The target is an HMA domain-containing protein from the grass family (Poaceae), possibly just one domain of it: MSDKFYRMTVRMSIDCNGCYKRIRRVLLQMQEDLDSHLIDRKQQRVSVCGAFVPQDVAIKLRNKANRRVEILEIKEIDAGDGHRP

The starting binder is an antibody Fv, with heavy and light variable domains: VH: QVQLVQSGAEVKETGESLNISCKVSGNSSTSLNISWVRQMPGNGLEWMGRIKAKQSFINYRPSFQGHVTISADKSTSTAYLQWRSLKASDTAMYYCARSSQIPVSPDFEHYVLDIWGQGTMVTVSS VL: EIVMTQSPLTLPVTPGAPASISCRSSQSVVGLGGLSNLDWYLQKPGQSPQLLIYLASFRFSGVPDRFSGSGSGTDFTLKISRVEAEDVGVYYCMQRLPTRDFGQGTRLEIK

The predicted pose of the binder on its target:
Amino acid sequence: MSDKFYRMTVRMSIDCNGCYKRIRRVLLQMQEDLDSHLIDRKQQRVSVCGAFVPQDVAIKLRNKANRRVEILEIKEIDAGDGHRP
Amino acid sequence: QVQLVQSGAEVKETGESLNISCKVSGNSSTSLNISWVRQMPGNGLEWMGRIKAKQSFINYRPSFQGHVTISADKSTSTAYLQWRSLKASDTAMYYCARSSQIPVSPDFEHYVLDIWGQGTMVTVSS
Amino acid sequence: EIVMTQSPLTLPVTPGAPASISCRSSQSVVGLGGLSNLDWYLQKPGQSPQLLIYLASFRFSGVPDRFSGSGSGTDFTLKISRVEAEDVGVYYCMQRLPTRDFGQGTRLEIK
Repeated sequence: MSDKFYRMTVRMSIDCNGCYKRIRRVLLQMQEDLDSHLIDRKQQRVSVCGAFVPQDVAIKLRNKANRRVEILEIKEIDAGDGHRP
Repeated sequence: QVQLVQSGAEVKETGESLNISCKVSGNSSTSLNISWVRQMPGNGLEWMGRIKAKQSFINYRPSFQGHVTISADKSTSTAYLQWRSLKASDTAMYYCARSSQIPVSPDFEHYVLDIWGQGTMVTVSS
Repeated sequence: EIVMTQSPLTLPVTPGAPASISCRSSQSVVGLGGLSNLDWYLQKPGQSPQLLIYLASFRFSGVPDRFSGSGSGTDFTLKISRVEAEDVGVYYCMQRLPTRDFGQGTRLEIK
């Protein structure tokens, strides 16, 4: 489990209603690390936020949605706390 | 109607262990996605951590990691907050709250703390 | 950790008057879709907190329309158009990227 918080955007083909519904279902089932998701059908992009390992989420999307996943952006969101015992 | 019912108030001494509970009642299919929030006397709210029991996922605020343990029992739909050795500074009201995904639009999901338990007052004397 | 600063900390209001509570974050809380990950909660005396507003401006189910939220990025406002006696309590903003941080609270009082 990652202690880092990420925003990741991927490109995925979302060219039919069935494809869209499958991608949406897969994202809803990935609640373990996701705090939010956004599907942009027009630009064929999916964005996710949460505490996860970006590569693991991308692989899970590819396998469960049976579609190529291209990572466009990964942004680490700084914790900035510094409280470590 | 979904409700979060917490265990009763506790009066303890420093160094003792404690396990308080938060039971989800009112349906059989609710995801056990529970956050714990501390409110020290006269102070504001402080998020401690959360558990997604079905996914075996636990996330702590760093300042609480190692001091408390968050766990759950899926068969009883109950989340737990545990101390192995209480400190006087653990005196506080403790709430559990359910995290639910709310569709902002068909394409956008967001999580919120939509249902809260009644609170468990924990008093630790030195 | 993102520091959430509320003002005022105590807000005495005449019944029926408007109220405005400010919340400022030490860093931008903008998330997906350009929306700000900023929620507002109310804790009435002797009660558990309850959700009022999520994503800066969306009212949660059952919340009266006299409550409204606005702002983006680092600067947020909760407004009550006409304060009622039942609105008494402590209002908290909360952000959740990457930690979950509450503001220190604003106590709304009837004067």

The site centers on the target strand from D35 to I39, flanked by helical Y20, R24, Q31 and E32 and by a patch around F5 and I77 to A79. Binder residues carry H: for heavy or L: for light, and target residues have no prefix. Numbering runs sequentially along each chain, not by an antibody scheme. Every structure and binding change here is computed, not measured in a laboratory.

## Mutant 1

Q: H:K52, in CDR-H2, rests against E32. Up, down or flat: how does H:K52R affect predicted binding?

A: Flat. Arginine adds a salt bridge to D35 and hydrogen bonds to the backbone from E32 to L34. These contacts look favorable and do not explain the tie. The starting design stays.

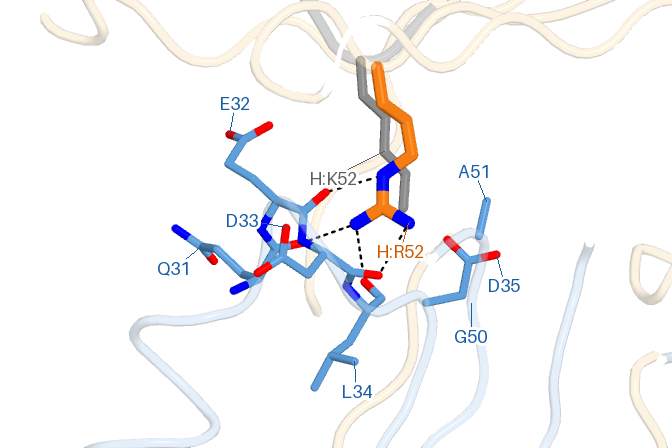
H:K52R near E32 to D35, with the old side chain gray, the new one orange and target residues blue. Throughout, dashed lines are the polar contacts of just the one model drawn; a bond that most other predictions lack is treated as absent in the text.

## Mutant 2

Q: H:D107, in CDR-H3, hydrogen-bonds to Y20, touches I39 and pairs with its backbone. Does predicted binding rise after H:D107L?

A: No, it stays flat, and leucine is not kept. The Y20 contact goes and the pose shifts, with H:R50 trading D35 for D33. The backbone pairing with I39 survives and may matter more than the side chain.

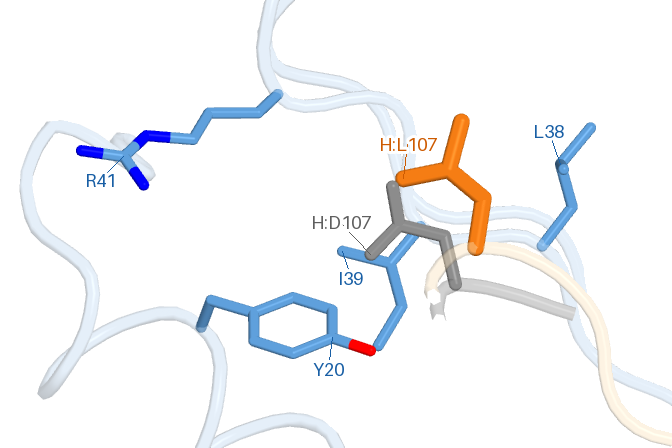
H:D107L beside Y20, L38, I39 and R41.

## Mutant 3

Q: H:Q101, in CDR-H3, hydrogen-bonds to Q31, while L:P98, in CDR-L3, lies against F5 and I77 to A79. What's the likely effect of H:Q101P/L:P98K?

A: Likely no real change in modelled binding, so neither is adopted. Proline only grazes Q31. Lysine forms a salt bridge with D78 but leaves I77 and A79, so gains and losses may cancel.

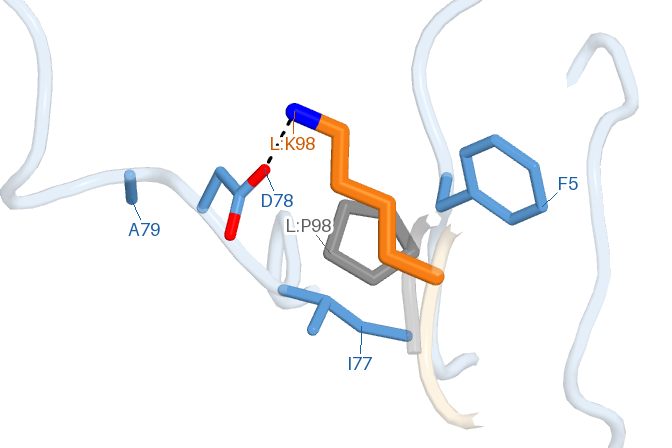
L:P98K with F5, I77, D78 and A79.

## Mutant 4

Q: The backbone of H:P106, in CDR-H3, hydrogen-bonds to Y20 and R24. L:L32, in CDR-L1, nestles against R7, S36 to L38 and S47 to C49. True or false: H:P106V/L:L32F strengthens predicted binding.

A: False; it gets weaker, and the pair is dropped. The binder cannot be placed reliably. A rigid ring may crowd the leucine's niche, or valine may distort CDR-H3, but this mutant cannot tell us which.

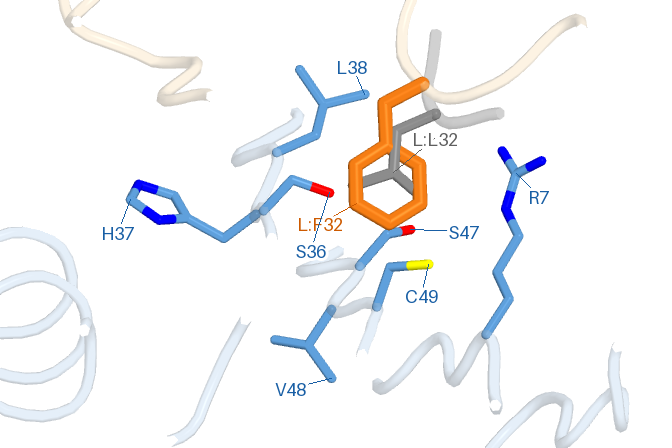
L:L32F among R7, S36 to L38 and S47 to C49.

## Mutant 5

Q: H:P106 meets Y20 and R24 through its backbone. Assuming H:P106A were built, would it be expected to beat the best design so far?

A: Probably not; they'd be even. Alanine preserves both hydrogen bonds, which suggests that the ring is dispensable. Proline stays.

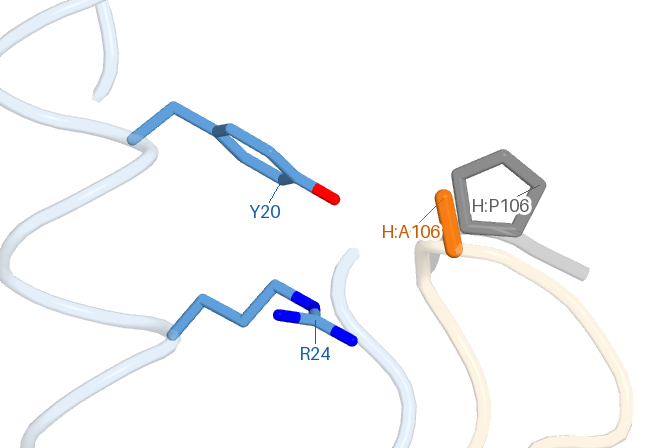
H:P106A beside Y20 and R24.

## Mutant 6

Q: H:R50, in CDR-H2, forms a salt bridge with D35, which L:R96 in CDR-L3 only brushes. Does H:R50K/L:R96F send predicted binding up, down or flat?

A: Flat, and neither is kept. Lysine reaches both D33 and D35, while phenylalanine remains peripheral. Either positive side chain seems to serve at H:50.

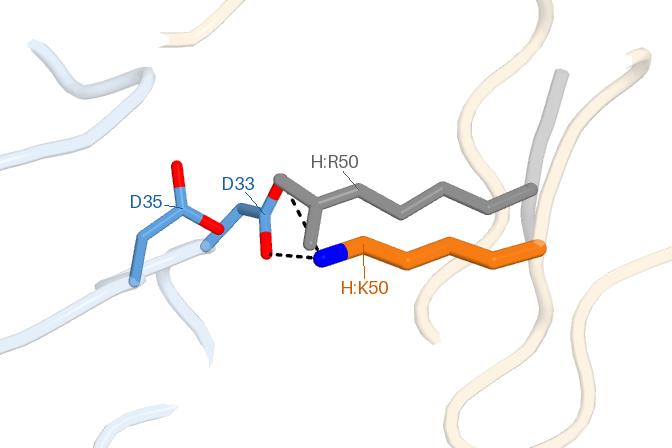
H:R50K with D33 and D35.

## Mutant 7

Q: L:L32 sits among R7, S36 to L38 and S47 to C49. Determine whether predicted binding rises after L:L32M.

A: No, it stays flat. Methionine holds the same neighbors except L38, so a flexible hydrophobic chain of similar size appears to fit just as well. Leucine remains.

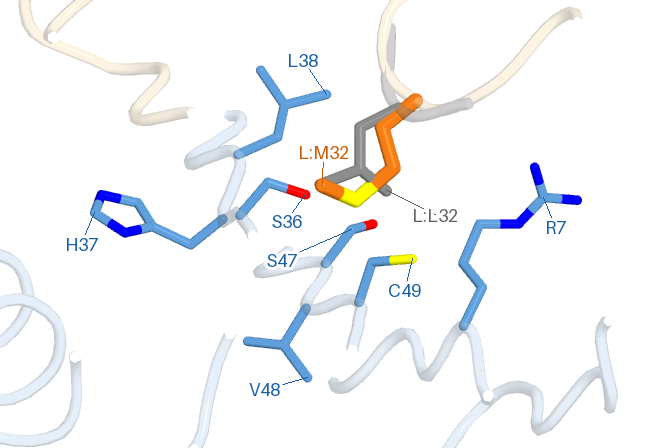
L:L32M among R7, S36 to L38 and S47 to C49.

## Mutant 8

Q: H:Q55, in CDR-H2, leans on E32. H:E109, in CDR-H3, forms a salt bridge with R24, touches L28 and pairs with the H37 backbone. What's the likely effect of H:Q55R/H:E109S?

A: Likely a gain in predicted binding, and this becomes the best design so far. Arginine forms a salt bridge with D33, despite the like charge of K60 nearby. Serine gives up R24 and L28 but retains the backbone pairing, and H:F108 now touches H37. Both mutations make the binder more positive, which may suit the acidic E32, D33 and D35, though neither can claim the credit alone.

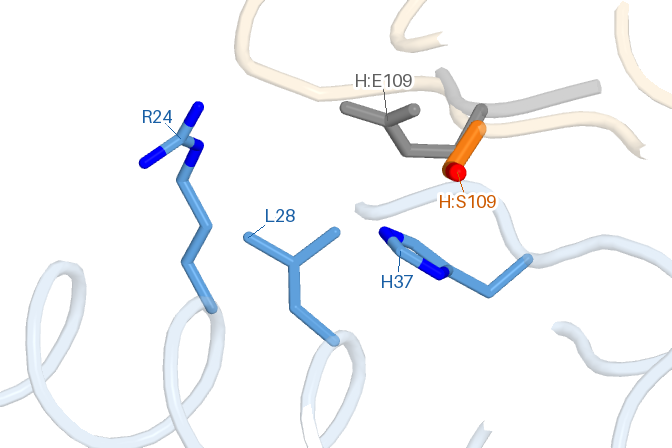
H:E109S with R24, L28 and H37.

## Mutant 9

Q: H:F108, in CDR-H3, lies against H37 and L38, and L:G33, in CDR-L1, just skims L38. True or false: H:F108R/L:G33N improves predicted binding.

A: False; it weakens, no dependable pose emerges, and both are discarded. A charge may be a poor substitute for a ring beside hydrophobic L38, or the light-chain loop may need glycine's small size and flexibility.

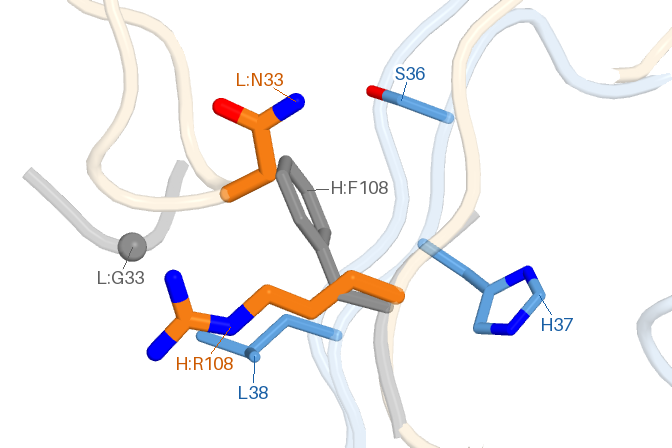
H:F108R and L:G33N near S36, H37 and L38.

## Mutant 10

Q: H:P106 bonds to Y20 and R24 through its backbone, as H:S109 does to H37. Would H:P106F/H:S109A be expected to outbind the best design so far?

A: Probably not; they'd be even, so nothing changes. Phenylalanine lies against Y20 and R24 but keeps only the R24 hydrogen bond. Alanine reproduces serine's contacts, suggesting that the hydroxyl is not essential in this design.

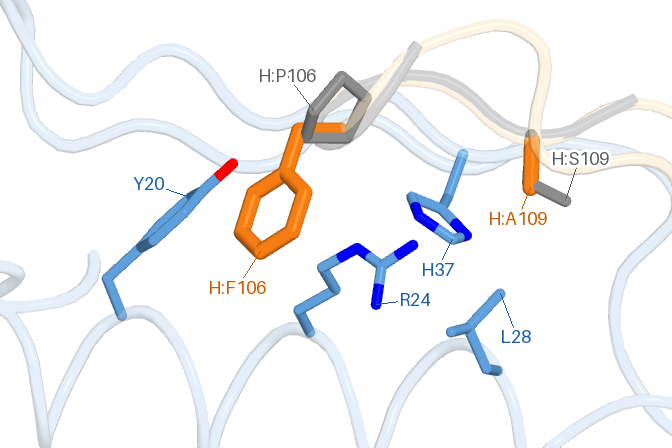
H:P106F and H:S109A with Y20, R24, L28 and H37.

## Mutant 11

Q: H:R55 forms a salt bridge with D33 close to K60, and the H:P106 backbone bonds to Y20 and R24. Up, down or flat: what does H:R55Y/H:P106I do to predicted binding?

A: Down, and the pair is rejected. Tyrosine hydrogen-bonds to D33 and K60, while isoleucine keeps the backbone bonds and touches Y20. The lost salt bridge is a plausible cause. Yet isoleucine, like the earlier valine, branches close to the backbone and could strain the loop.

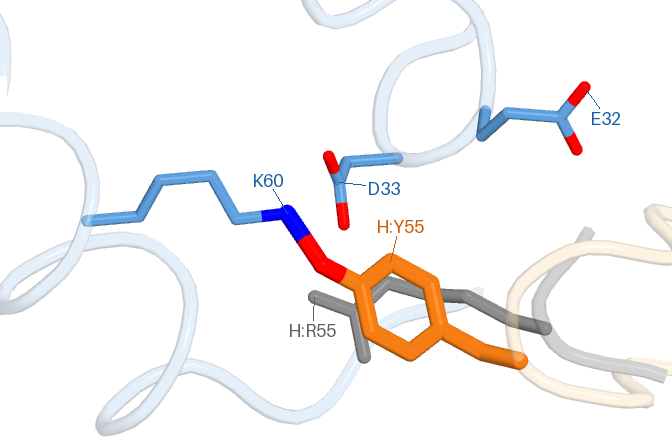
H:R55Y near E32, D33 and K60.

## Mutant 12

Q: H:F57, in CDR-H2, touches D3 and A51. In CDR-H3, H:H110 grazes D35 and S36, while H:Y111 bonds to the backbones of Q31 and D35. Does predicted binding rise after H:F57Y/H:H110Q/H:Y111R?

A: Yes, it rises, and all three are carried forward. The new tyrosine keeps A51, glutamine settles against S36, and arginine preserves both hydrogen bonds. Added positive charge by the acidic stretch may help, but the three contributions cannot be separated.

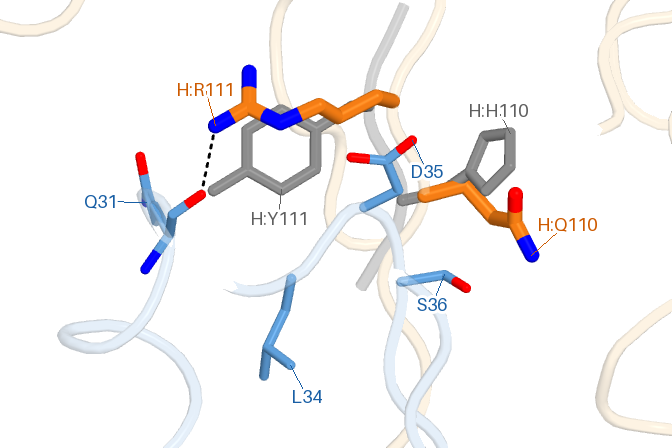
H:H110Q and H:Y111R with Q31, L34, D35 and S36.

## Mutant 13

Q: L:T99, in CDR-L3, makes only slight contact with A79. What's the likely effect of L:T99G?

A: Likely no real change in computed binding. Glycine is just as marginal there, so the side chain seems to contribute little. Threonine is retained.

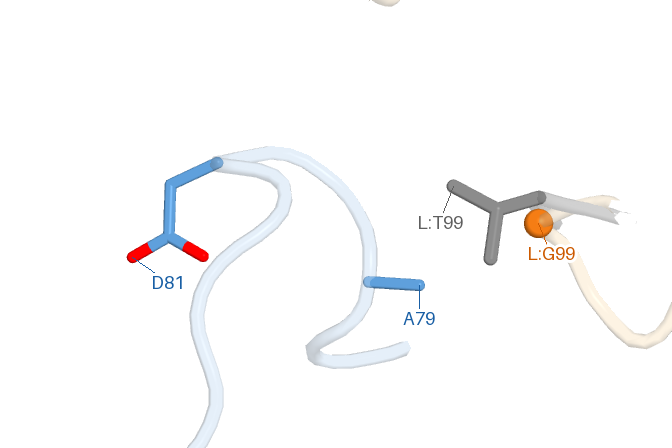
L:T99G near A79 and D81.

## Mutant 14

Q: H:Q101 now rests against Q31 without a hydrogen bond. True or false: H:Q101P alone strengthens predicted binding.

A: True, it improves, and proline is kept. It still touches Q31, and H:S109 gains a hydrogen bond to that residue, although H:Q110 leaves S36. Proline may steady CDR-H3 in a useful shape. Its earlier tie came alongside L:P98K and before H:109 was serine, and either difference could matter.

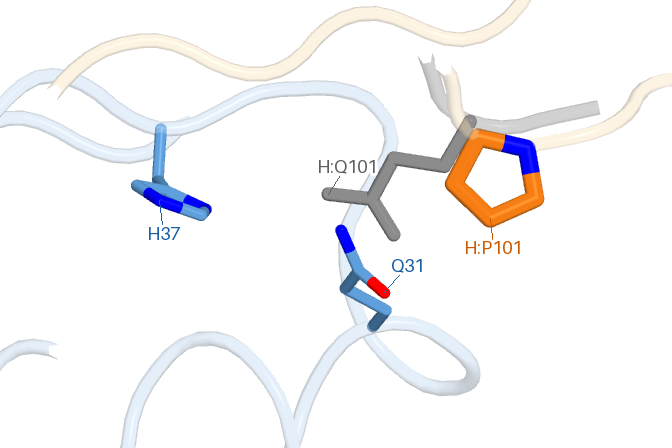
H:Q101P with Q31 and H37.

## Mutant 15

Q: H:S28, in CDR-H1, has no lasting target contact, and H:K52 now forms a salt bridge with D35. If H:S28G/H:K52N were built, would it be expected to beat the best design so far?

A: Most likely, yes, and both are adopted. Asparagine hydrogen-bonds to the E32 backbone, while glycine makes no steady contact. H:Q110 regains S36 and L:T99 meets A79. With H:R50 and H:R111 also facing the acidic stretch, another charge may be redundant, though glycine could instead be helping by relaxing its loop.

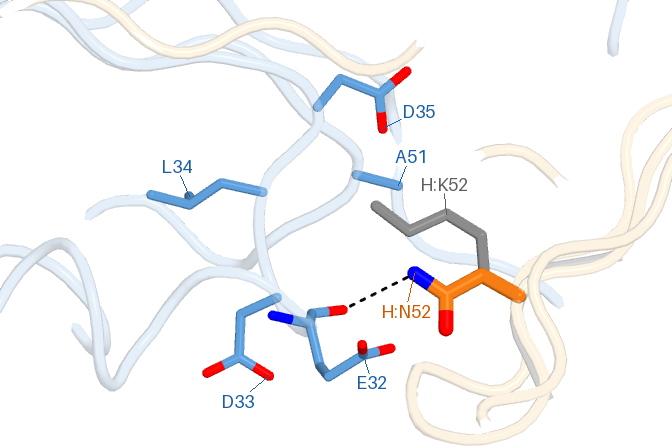
H:K52N near E32 to D35 and A51.

## Mutant 16

Q: L:R100, in CDR-L3, only brushes D35. Up, down or flat: how does L:R100Y affect predicted binding?

A: Up, making this the best design so far. Tyrosine has no consistent target contact, and H:Q110 loses S36, so the contacts do not explain the gain. An effect within the antibody itself is possible.

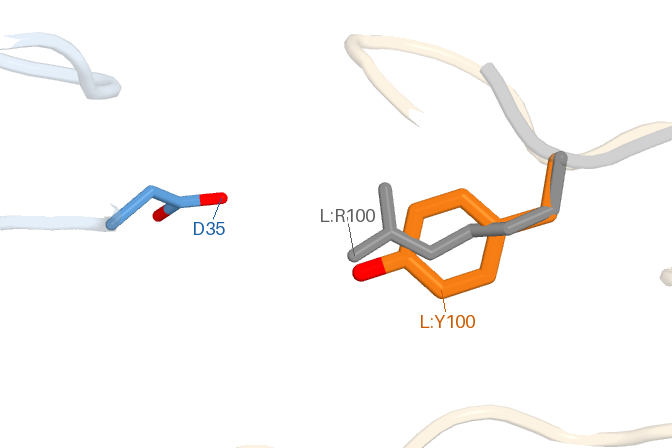
L:R100Y and the target's D35.

## Mutant 17

Q: H:S31, in CDR-H1, hydrogen-bonds to E32. Determine whether predicted binding rises after H:S31V.

A: No, it stays flat, so serine remains. Valine touches E32 without a hydrogen bond, and H:K54 loses its salt bridge with D33. These polar contacts appear to be expendable.

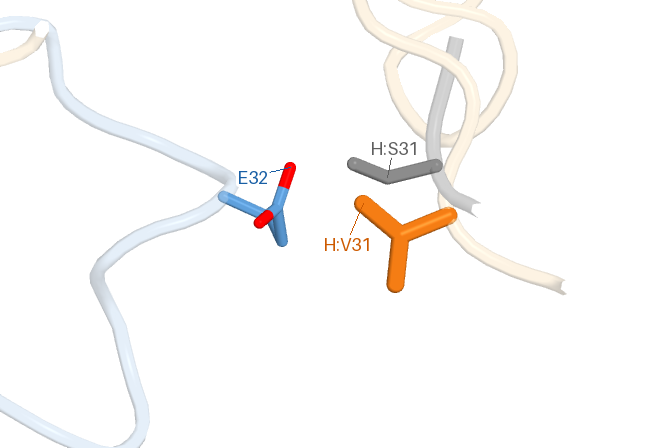
H:S31V beside E32.

## Mutant 18

Q: H:R111 forms a salt bridge with E32 and bonds to the backbones of Q31, L34 and D35. What's the likely effect of H:R111K?

A: Likely no real change in predicted binding, and arginine stays. Lysine loses the salt bridge but keeps the charge and the hydrogen bonds, which may be what counts.

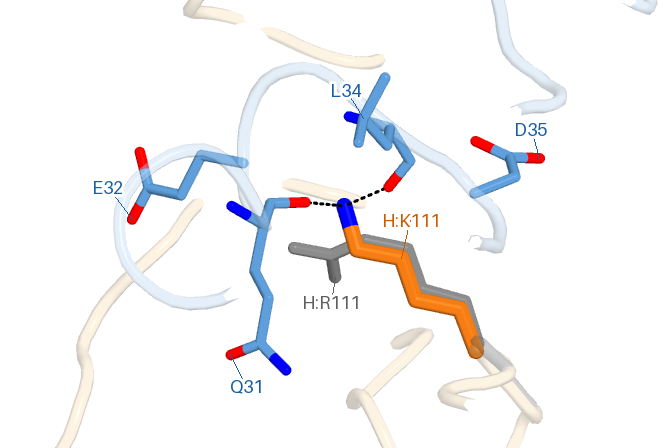
H:R111K with Q31, E32, L34 and D35.

## What the target wants

The overall best is mutant 16, predicted to bind far better than the start, with a confidently modelled interface. It carries H:S28G/H:K52N/H:Q55R/H:F57Y/H:Q101P/H:E109S/H:H110Q/H:Y111R/L:R100Y.

Its sequence is: VH: QVQLVQSGAEVKETGESLNISCKVSGNGSTSLNISWVRQMPGNGLEWMGRINAKRSYINYRPSFQGHVTISADKSTSTAYLQWRSLKASDTAMYYCARSSPIPVSPDFSQRVLDIWGQGTMVTVSS VL: EIVMTQSPLTLPVTPGAPASISCRSSQSVVGLGGLSNLDWYLQKPGQSPQLLIYLASFRFSGVPDRFSGSGSGTDFTLKISRVEAEDVGVYYCMQRLPTYDFGQGTRLEIK

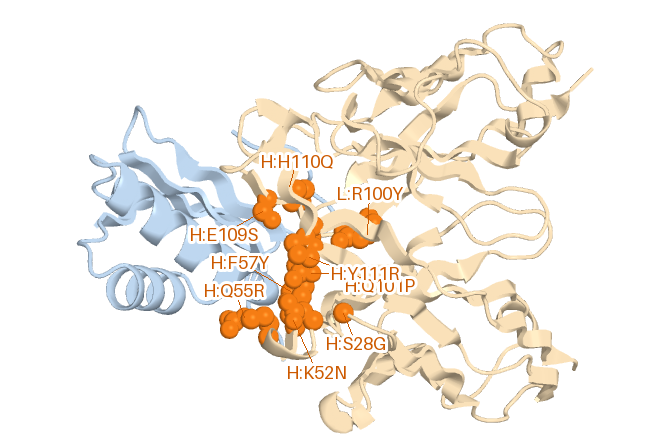
The final complex, with the target pale blue, the binder pale orange and side chains that differ from the start as orange spheres.

The predictions favor a CDR-H3 that runs along the target strand, with H:107, H:109 and H:111 pairing backbone to backbone with I39, H37 and D35. Side chains there have some latitude: aspartate or leucine at H:107, small residues at H:109, and arginine or lysine at H:111. Proline is favored at H:101, beside Q31.

Around E32, D33 and D35, the models favor positive residues at H:50, H:55 and H:111, with neutral asparagine at H:52. H:R55 ends up against D33 and F52, forming its salt bridge with D3. More charge is not automatically better, as the gain from L:R100Y shows.

The favored hydrophobic contacts are H:F108 on L38, leucine or methionine at L:32, and L:L97 and L:P98 around F5. The combinations to avoid, each predicted to weaken binding only as a tested pair, are arginine at H:108 with asparagine at L:33, and valine or isoleucine at H:106 coupled, respectively, with phenylalanine at L:32 or tyrosine at H:55.